# Designing an antibody Fv against a Treponema sensor histidine kinase

The target was a sensor histidine kinase from an unclassified Treponema, possibly just one domain of it: MSYNLAPPDITKNTFASLIANLCTEFKEKSRIDFRISVLEGTDSSFLSEDEALNLYRIVQESFTNVLKHAGAGEVVTLIRNANGSEEKGLYIFISDDGKGFDAEKIDSKNHFGLKGMKKRADLIGAKFTVNSICGDGTQISIFKSAI

The starting Fv, with its heavy (H:) and light (L:) chains each numbered sequentially: VH: EVQLQESGPSLVKPSQTLSLTCSVTGDLKKSYYWSWIRKFPGNKLEYMGYIQNEKKSYYHPSLKSRISITRDTSKNQYYLQLNSVTTEDTATYYCASNKRPVWGAGTTVTVSS VL: DIVLTQSPATLSVTPGDSVSLSCRASQSVFFFYHWYQQKSHESPRLLIKYDFFPVSGIPSRFSGSGSGTDFTLSINSVETEDFGMYFCQQYQKKPGTFGGGTKLEIK

Computed backbone of the complex, before any changes:
Amino acid sequence: MSYNLAPPDITKNTFASLIANLCTEFKEKSRIDFRISVLEGTDSSFLSEDEALNLYRIVQESFTNVLKHAGAGEVVTLIRNANGSEEKGLYIFISDDGKGFDAEKIDSKNHFGLKGMKKRADLIGAKFTVNSICGDGTQISIFKSAI
Amino acid sequence: EVQLQESGPSLVKPSQTLSLTCSVTGDLKKSYYWSWIRKFPGNKLEYMGYIQNEKKSYYHPSLKSRISITRDTSKNQYYLQLNSVTTEDTATYYCASNKRPVWGAGTTVTVSS
Amino acid sequence: DIVLTQSPATLSVTPGDSVSLSCRASQSVFFFYHWYQQKSHESPRLLIKYDFFPVSGIPSRFSGSGSGTDFTLSINSVETEDFGMYFCQQYQKKPGTFGGGTKLEIK
Repeated sequence: MSYNLAPPDITKNTFASLIANLCTEFKEKSRIDFRISVLEGTDSSFLSEDEALNLYRIVQESFTNVLKHAGAGEVVTLIRNANGSEEKGLYIFISDDGKGFDAEKIDSKNHFGLKGMKKRADLIGAKFTVNSICGDGTQISIFKSAI
Repeated sequence: EVQLQESGPSLVKPSQTLSLTCSVTGDLKKSYYWSWIRKFPGNKLEYMGYIQNEKKSYYHPSLKSRISITRDTSKNQYYLQLNSVTTEDTATYYCASNKRPVWGAGTTVTVSS
Repeated sequence: DIVLTQSPATLSVTPGDSVSLSCRASQSVFFFYHWYQQKSHESPRLLIKYDFFPVSGIPSRFSGSGSGTDFTLSINSVETEDFGMYFCQQYQKKPGTFGGGTKLEIK
């Protein structure tokens, strides 16, 4: 049996609880108010360990970008399942109130780690979207299908 | 936190230009967008447009030919000009900070002969 | 434009009732939508930002839910101070748009 090299609690904790711990970590090491809200009844149990780890790393890199670049006072992370007529799966939304950047003009040779985050999303078949313009903060949306 | 207060005329004649001022106080560090929104009789709200700190602006397409939003950072003031008004422009006008706005108190403008 | 349709237009209730206000979008809105309250003689007040994130200082009886095209503001045990207008707003696509409002009034 290979050793588990992911964070030791991925198999014993919900994905949402792992992200909540990450928010606490970043809030403690900064003056930025990292807040999280998980919609009641959200179920992430369909995620494999590899999928959960990749999503976790995308969120972690997003938070690192906020620390290094955004000039933000608040980061909001929202986690919920799709509902109604939406494709079944998990949504993760991260929004900061910082200065933003022009995503269309940035050379994407791993600037702000965007190429790496997109690559992680692609490896697990997740949809990864960045919405940022100068002066309007940055919003990252991630959707991982349950199917 | 920011506080916003609108000022300007309460009565404007048709075909004239409506000019309003938004005065801002408080901590502006988290204020990136400076918006104008209006509420018509009957409670319909319309987002008119905004100006960014970098002075790039966006205007609602239906107003684009006659609206101007400008900013004087030395005075912490934002301005709305709406040209060629008609009675249909009668509304309560609000200035607001950011796209998820913190609102001013509002000022009612009547367009009438 | 994304059209937001709020229903009902008017909701008459007795204090203590629990109520739900509906907002339907003409196309999907993901996270970039809010709920506002406007009492008589006051400016609009943000209650819920994004789908369901409550603004600091808002009473816990207010909650948001829904996604995609269908969104709900719930008020558990309405208090007399809650009467007034409620608006949803989308901010995902320019121009940002508002619903037509729901008036919450005493029965």

All structures and binding outcomes here were computed predictions, not measurements.

## Trial 1

The predicted binding verdict on H:Gln52→Met/L:Phe53→Trp was worse than for the starting design, the first template. Neither version had a reliable placement on the target, so contacts could not explain the decline.

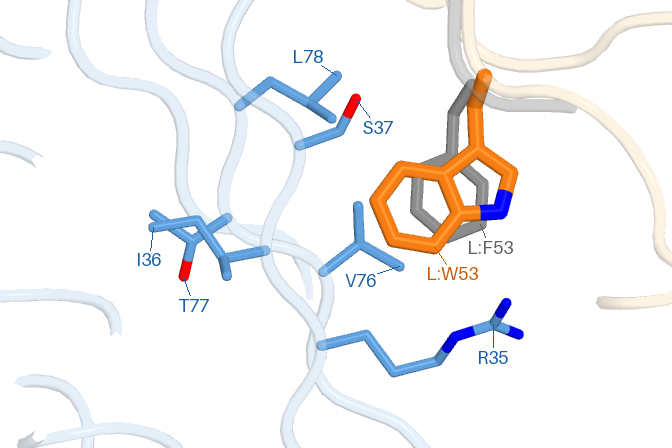
L:Phe53→Trp, with the old side chain gray, the new one orange, and target residues including Arg35, Ser37 and Val76 blue. Only one of the repeated predictions is pictured each time, with dashes for its possible hydrogen bonds; the text follows the consensus of the predictions, so the two can differ.

## Trial 2

Variant L:Phe31→Ile/L:Phe52→Trp had lower predicted affinity than the template. Both positions stayed hydrophobic, but the docking remained too uncertain to suggest a cause.

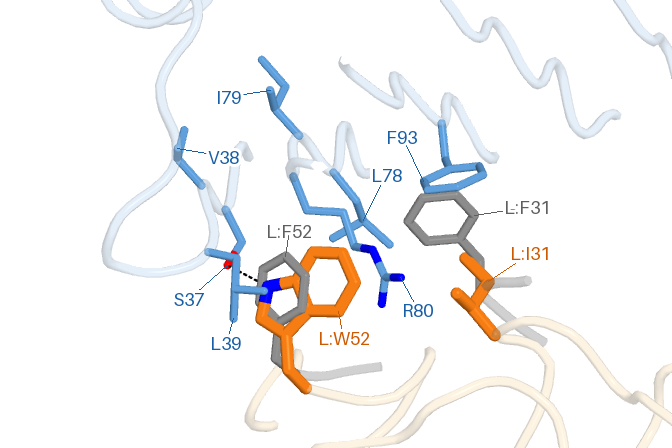
L:Phe31→Ile/L:Phe52→Trp with target Leu39, Leu78, Arg80 and Phe93.

## Trial 3

When it came to H:Tyr33→Gln/L:Phe53→Ala, modelled binding got worse. CDR-H1 and CDR-L2 each lost an aromatic ring, and the Fv still found no convincing site.

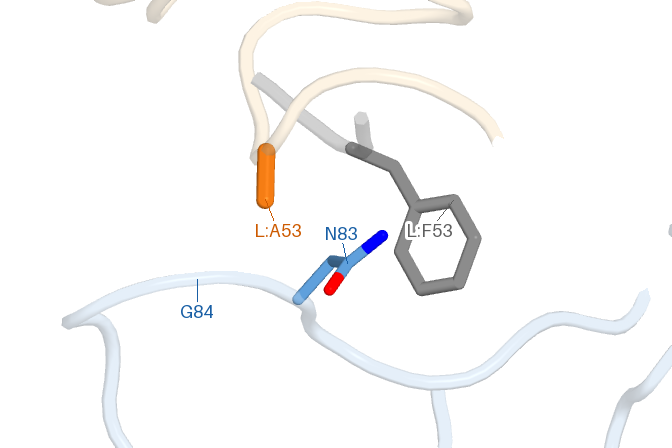
L:Phe53→Ala with target Asn83 and Gly84, the old binder overlaid on the new pose.

## Trial 4

For L:Phe31→Asp, the computed verdict was weaker binding. A carboxylate replaced a ring in CDR-L1, again with no dependable contacts to interpret.

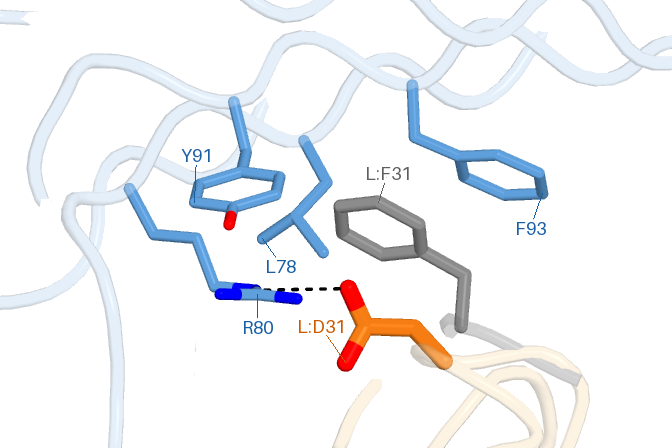
L:Phe31→Asp with target Leu78, Arg80, Tyr91 and Phe93.

## Trial 5

Variant H:Tyr33→Ile/H:Lys99→Arg showed a large increase in predicted affinity and became the template. The Fv now had a defined pose. H:Ile33 in CDR-H1 rested against target Gly135 and Asp136, while H:Arg99 in CDR-H3 formed a salt bridge with target Asp97 and a hydrogen bond to its backbone.

Glycine leaves a loop's backbone accessible to a compact hydrophobe, and arginine offers more hydrogen-bond donors than lysine. Either could have helped, but the changes arrived together, so neither earned sole credit.

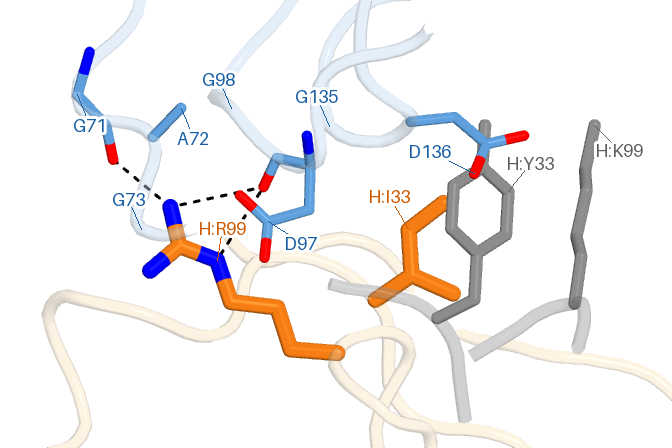
H:Tyr33→Ile/H:Lys99→Arg with target Asp97, Gly135 and Asp136.

## Trial 6

With H:Lys56→Tyr/H:Asn98→Thr, predicted binding got much worse. H:Lys56 in CDR-H2 had lacked a stable partner, and tyrosine only grazed target Asp102. H:Asn98 in CDR-H3 had hydrogen-bonded to the backbone of target Gly135, whereas threonine just brushed target Asp136.

Elsewhere, H:Gln52 gained packing against target Cys134 and L:Phe30 lost target Glu86. Threonine's shorter reach was a plausible cause, though it was not tested alone.

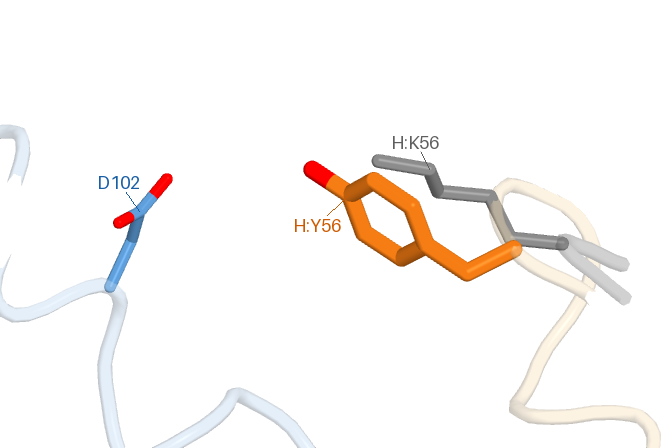
H:Lys56→Tyr with target Asp102.

## Trial 7

The verdict on L:Phe31→Met/L:Tyr50→Val was a steep fall in predicted binding. In the template, L:Phe31 lay against target Leu78, Arg80, Tyr91 and Phe93. L:Tyr50 in CDR-L2 covered target Leu78, Phe93 and Ser95, hydrogen-bonding to the serine.

Without the two rings, the Fv could no longer be placed reliably, suggesting that these target strands suited broad aromatic faces.

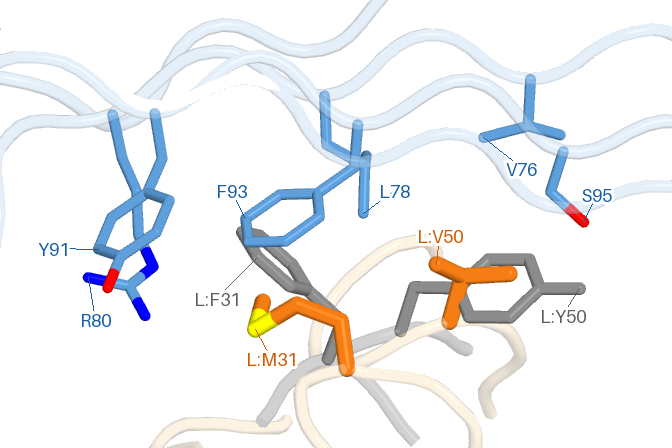
L:Phe31→Met/L:Tyr50→Val with target Leu78, Tyr91, Phe93 and Ser95.

## Trial 8

Variant H:Arg99→Leu/L:Phe31→Leu decreased in expected affinity relative to the template. H:Leu99 leaned on target Asp136 but could not reproduce arginine's salt bridge or hydrogen bond with target Asp97. L:Leu31 kept only target Phe93 from the ring's wider patch.

H:Ile33 also lost target Asp136, and L:Phe30 lost target Glu86. Either change could have accounted for the decline.

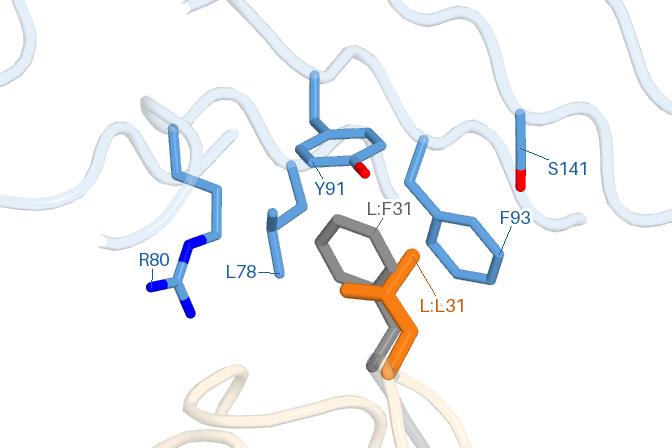
L:Phe31→Leu with target Leu78, Arg80, Tyr91 and Phe93.

## Trial 9

As for L:Tyr91→Leu/L:Gln92→Tyr, modelled binding got better, and both changes entered the template. L:Tyr91 had only skimmed target Asp136, L:Gln92 had no lasting contact, and neither replacement engaged the target steadily.

L:Phe30 even lost target Glu86, and L:Phe31 lost target Leu78. The contacts did not explain this CDR-L3 gain.

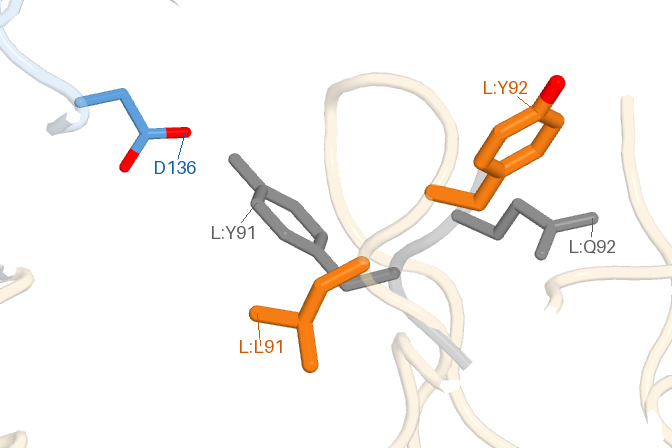
L:Tyr91→Leu/L:Gln92→Tyr with target Asp136.

## Trial 10

The verdict on L:Lys93→Thr was roughly steady predicted binding, so the template was kept. Neither side chain held on to the target, which may explain why the charge was dispensable. H:Arg99 lost its packing against target Asp97 at no evident cost.

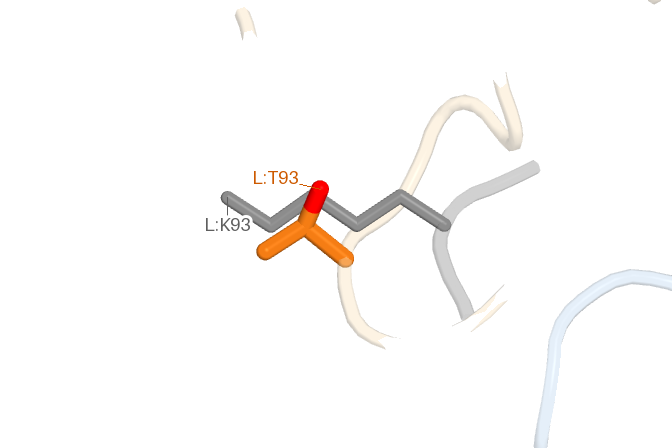
L:Lys93→Thr, with no target residue near enough to draw.

## Trial 11

Variant H:Gln52→Glu fell far below the template in predicted affinity. This CDR-H2 glutamine had hydrogen-bonded to the backbone of target Cys134, a residue glutamate scarcely reached.

The two side chains are similar in shape, but glutamate is negative and lacks the amide's donor. Losing that donor, or bringing charge near a target loop containing Asp136, probably caused the drop.

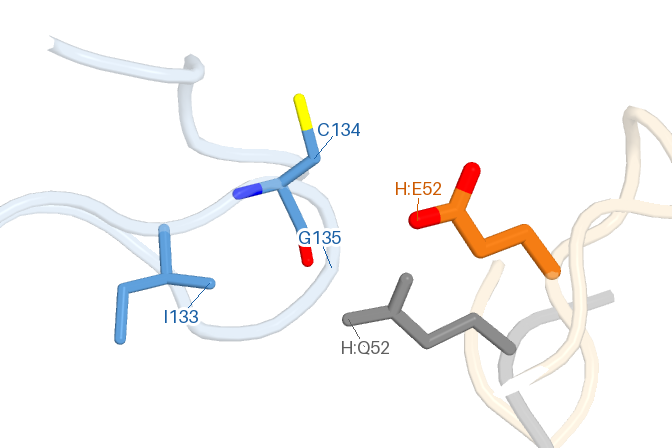
H:Gln52→Glu with target Ile133, Cys134 and Gly135.

## Trial 12

When it came to L:Phe32→Ala/L:Phe53→Ala, computed binding got far worse. L:Phe32 had pressed against target Phe93 and Gln139, while alanine kept only a glancing contact with the former. L:Phe53 had spanned target Arg35, Ile36, Ser37, Val76 and Leu78, and its replacement held none of them.

The Fv shifted. L:Tyr92 and L:Lys94 picked up target Asn131 and Ile133, respectively, as L:Phe52 and L:Pro54 lost target Val38 and Arg35. At least one of the removed rings apparently helped hold the pose.

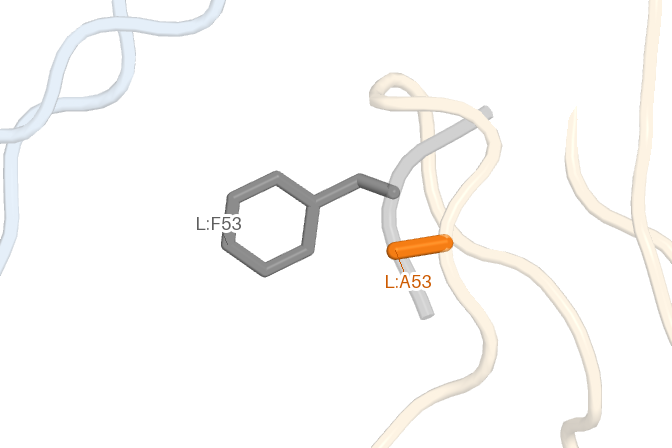
L:Phe53→Ala, with the old binder overlaid on the new pose and no target residue within drawing range.

## Trial 13

For H:Ser31→Asn/H:Ile33→Asn, the predicted verdict was weaker binding. Neither H:Ser31 nor its replacement had a consistent target partner. H:Asn33 stayed against target Gly135 and exchanged isoleucine's packing against target Asp136 for a hydrogen bond.

H:Lys30 gained contacts with target Ala72, but H:Arg99 lost its bond to the target Gly71 backbone and its packing against target Asp97, and L:Phe52 lost target Val38. The new polar contacts seemingly did not cover those losses.

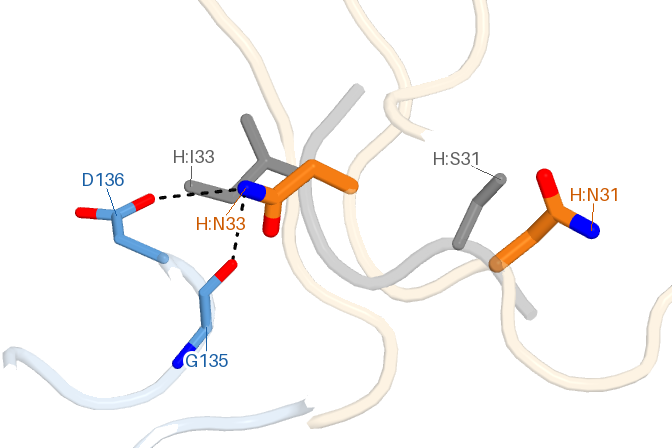
H:Ser31→Asn/H:Ile33→Asn with target Gly135 and Asp136.

## Trial 14

Variant L:Pro54→Leu increased in predicted affinity and became the template. Proline's backbone had hydrogen-bonded to target Arg35, which leucine met only lightly, and H:Arg99 lost packing against target Asp97. Removing proline may have relaxed CDR-L2, but the contacts did not account for the gain.

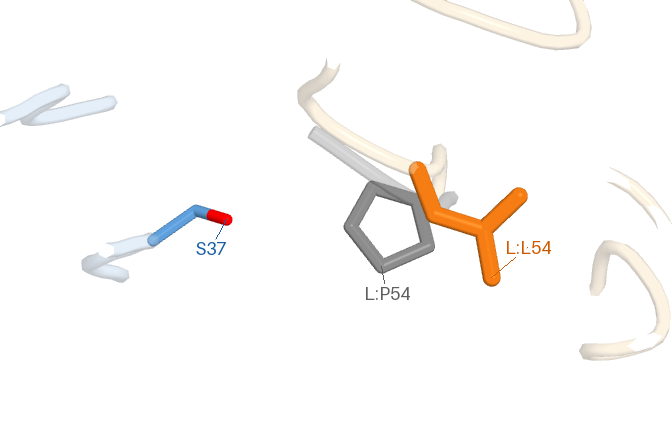
L:Pro54→Leu with target Ser37.

## Trial 15

With L:Phe53→Ala alone, modelled binding stayed about where it was, and the template kept phenylalanine. The ring's packing against target Arg35, Ile36, Ser37 and Val76 gave way to faint contacts with target Ser37, Val76 and Leu78. H:Asn98 gained a hydrogen bond to the target Gly98 backbone, while the L:Gly66 backbone lost one to target Asn83.

A well-packed ring was thus dispensable here. That pointed toward L:Phe32 as the costlier loss in trial 12, although the template had since changed.

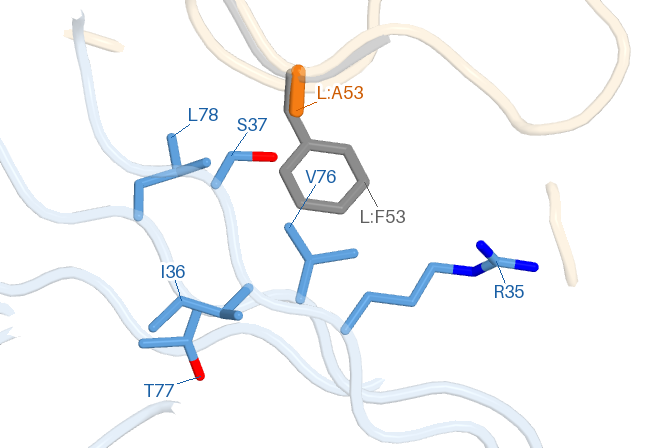
L:Phe53→Ala with target Arg35, Ile36, Ser37, Val76 and Leu78.

## Trial 16

The verdict on H:Asn98→Val was much weaker predicted binding. In this template, asparagine hydrogen-bonded to the backbone of target Asp97. Valine's side chain could not do so and found no stable contact.

The pose moved, H:Tyr32 lost target Gly98 and Lys99, and L:Tyr50 lost its hydrogen bond to target Ser95. Consistent with the threonine variant in trial 6, the amide appeared to help position the whole Fv.

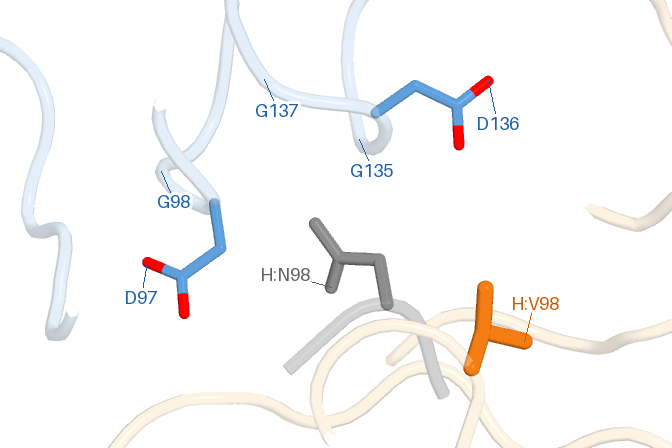
H:Asn98→Val with target Asp97, Gly98, Gly135 and Asp136.

## The best design

The best design came from trial 14: VH: EVQLQESGPSLVKPSQTLSLTCSVTGDLKKSYIWSWIRKFPGNKLEYMGYIQNEKKSYYHPSLKSRISITRDTSKNQYYLQLNSVTTEDTATYYCASNRRPVWGAGTTVTVSS VL: DIVLTQSPATLSVTPGDSVSLSCRASQSVFFFYHWYQQKSHESPRLLIKYDFFLVSGIPSRFSGSGSGTDFTLSINSVETEDFGMYFCQQLYKKPGTFGGGTKLEIK

It carried H:Tyr33→Ile/H:Lys99→Arg/L:Pro54→Leu/L:Tyr91→Leu/L:Gln92→Tyr. Its predicted binding was far better than the starting design's, with moderate confidence in the interface.

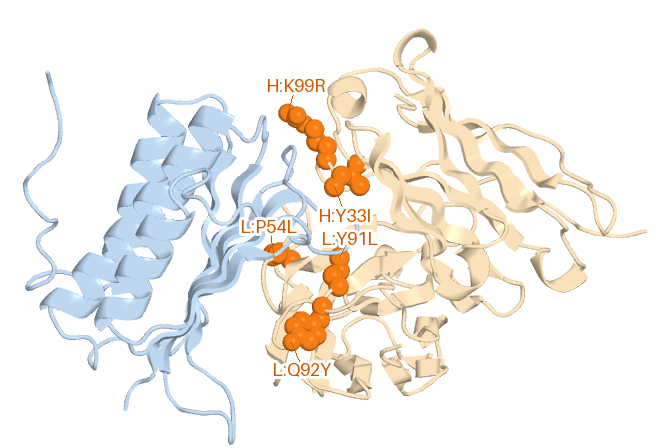
The final complex, with the target pale blue, the binder pale orange and the changed side chains as orange spheres.

## What this target wants

Against the target's loops, the predictions favored neutral amides able to hydrogen-bond to backbone. H:Gln52 and H:Asn98, which ended up bonded to target Lys99 and Asp97, respectively, had the clearest support from single changes. Hydrophobic H:Ile33 and positive H:Arg99 were favored as a pair, although arginine was not among the final interface's main contacts.

Against the strands, they favored aromatic rings at L:Phe31, L:Phe32 and L:Tyr50 around target Phe93, on evidence mostly from paired changes. L:Phe52 added packing, while L:Lys49 and L:Asp51, never varied, formed salt bridges with target Glu74 and Arg80. L:Leu54 and the L:Leu91/L:Tyr92 pair were preferred for unclear reasons, and L:Phe53 and L:Lys93 each tolerated a smaller residue in the docked templates.

The predictions argued against an acid in place of H:Gln52, a short branched side chain in place of H:Asn98, and stripping the rings that surrounded target Phe93.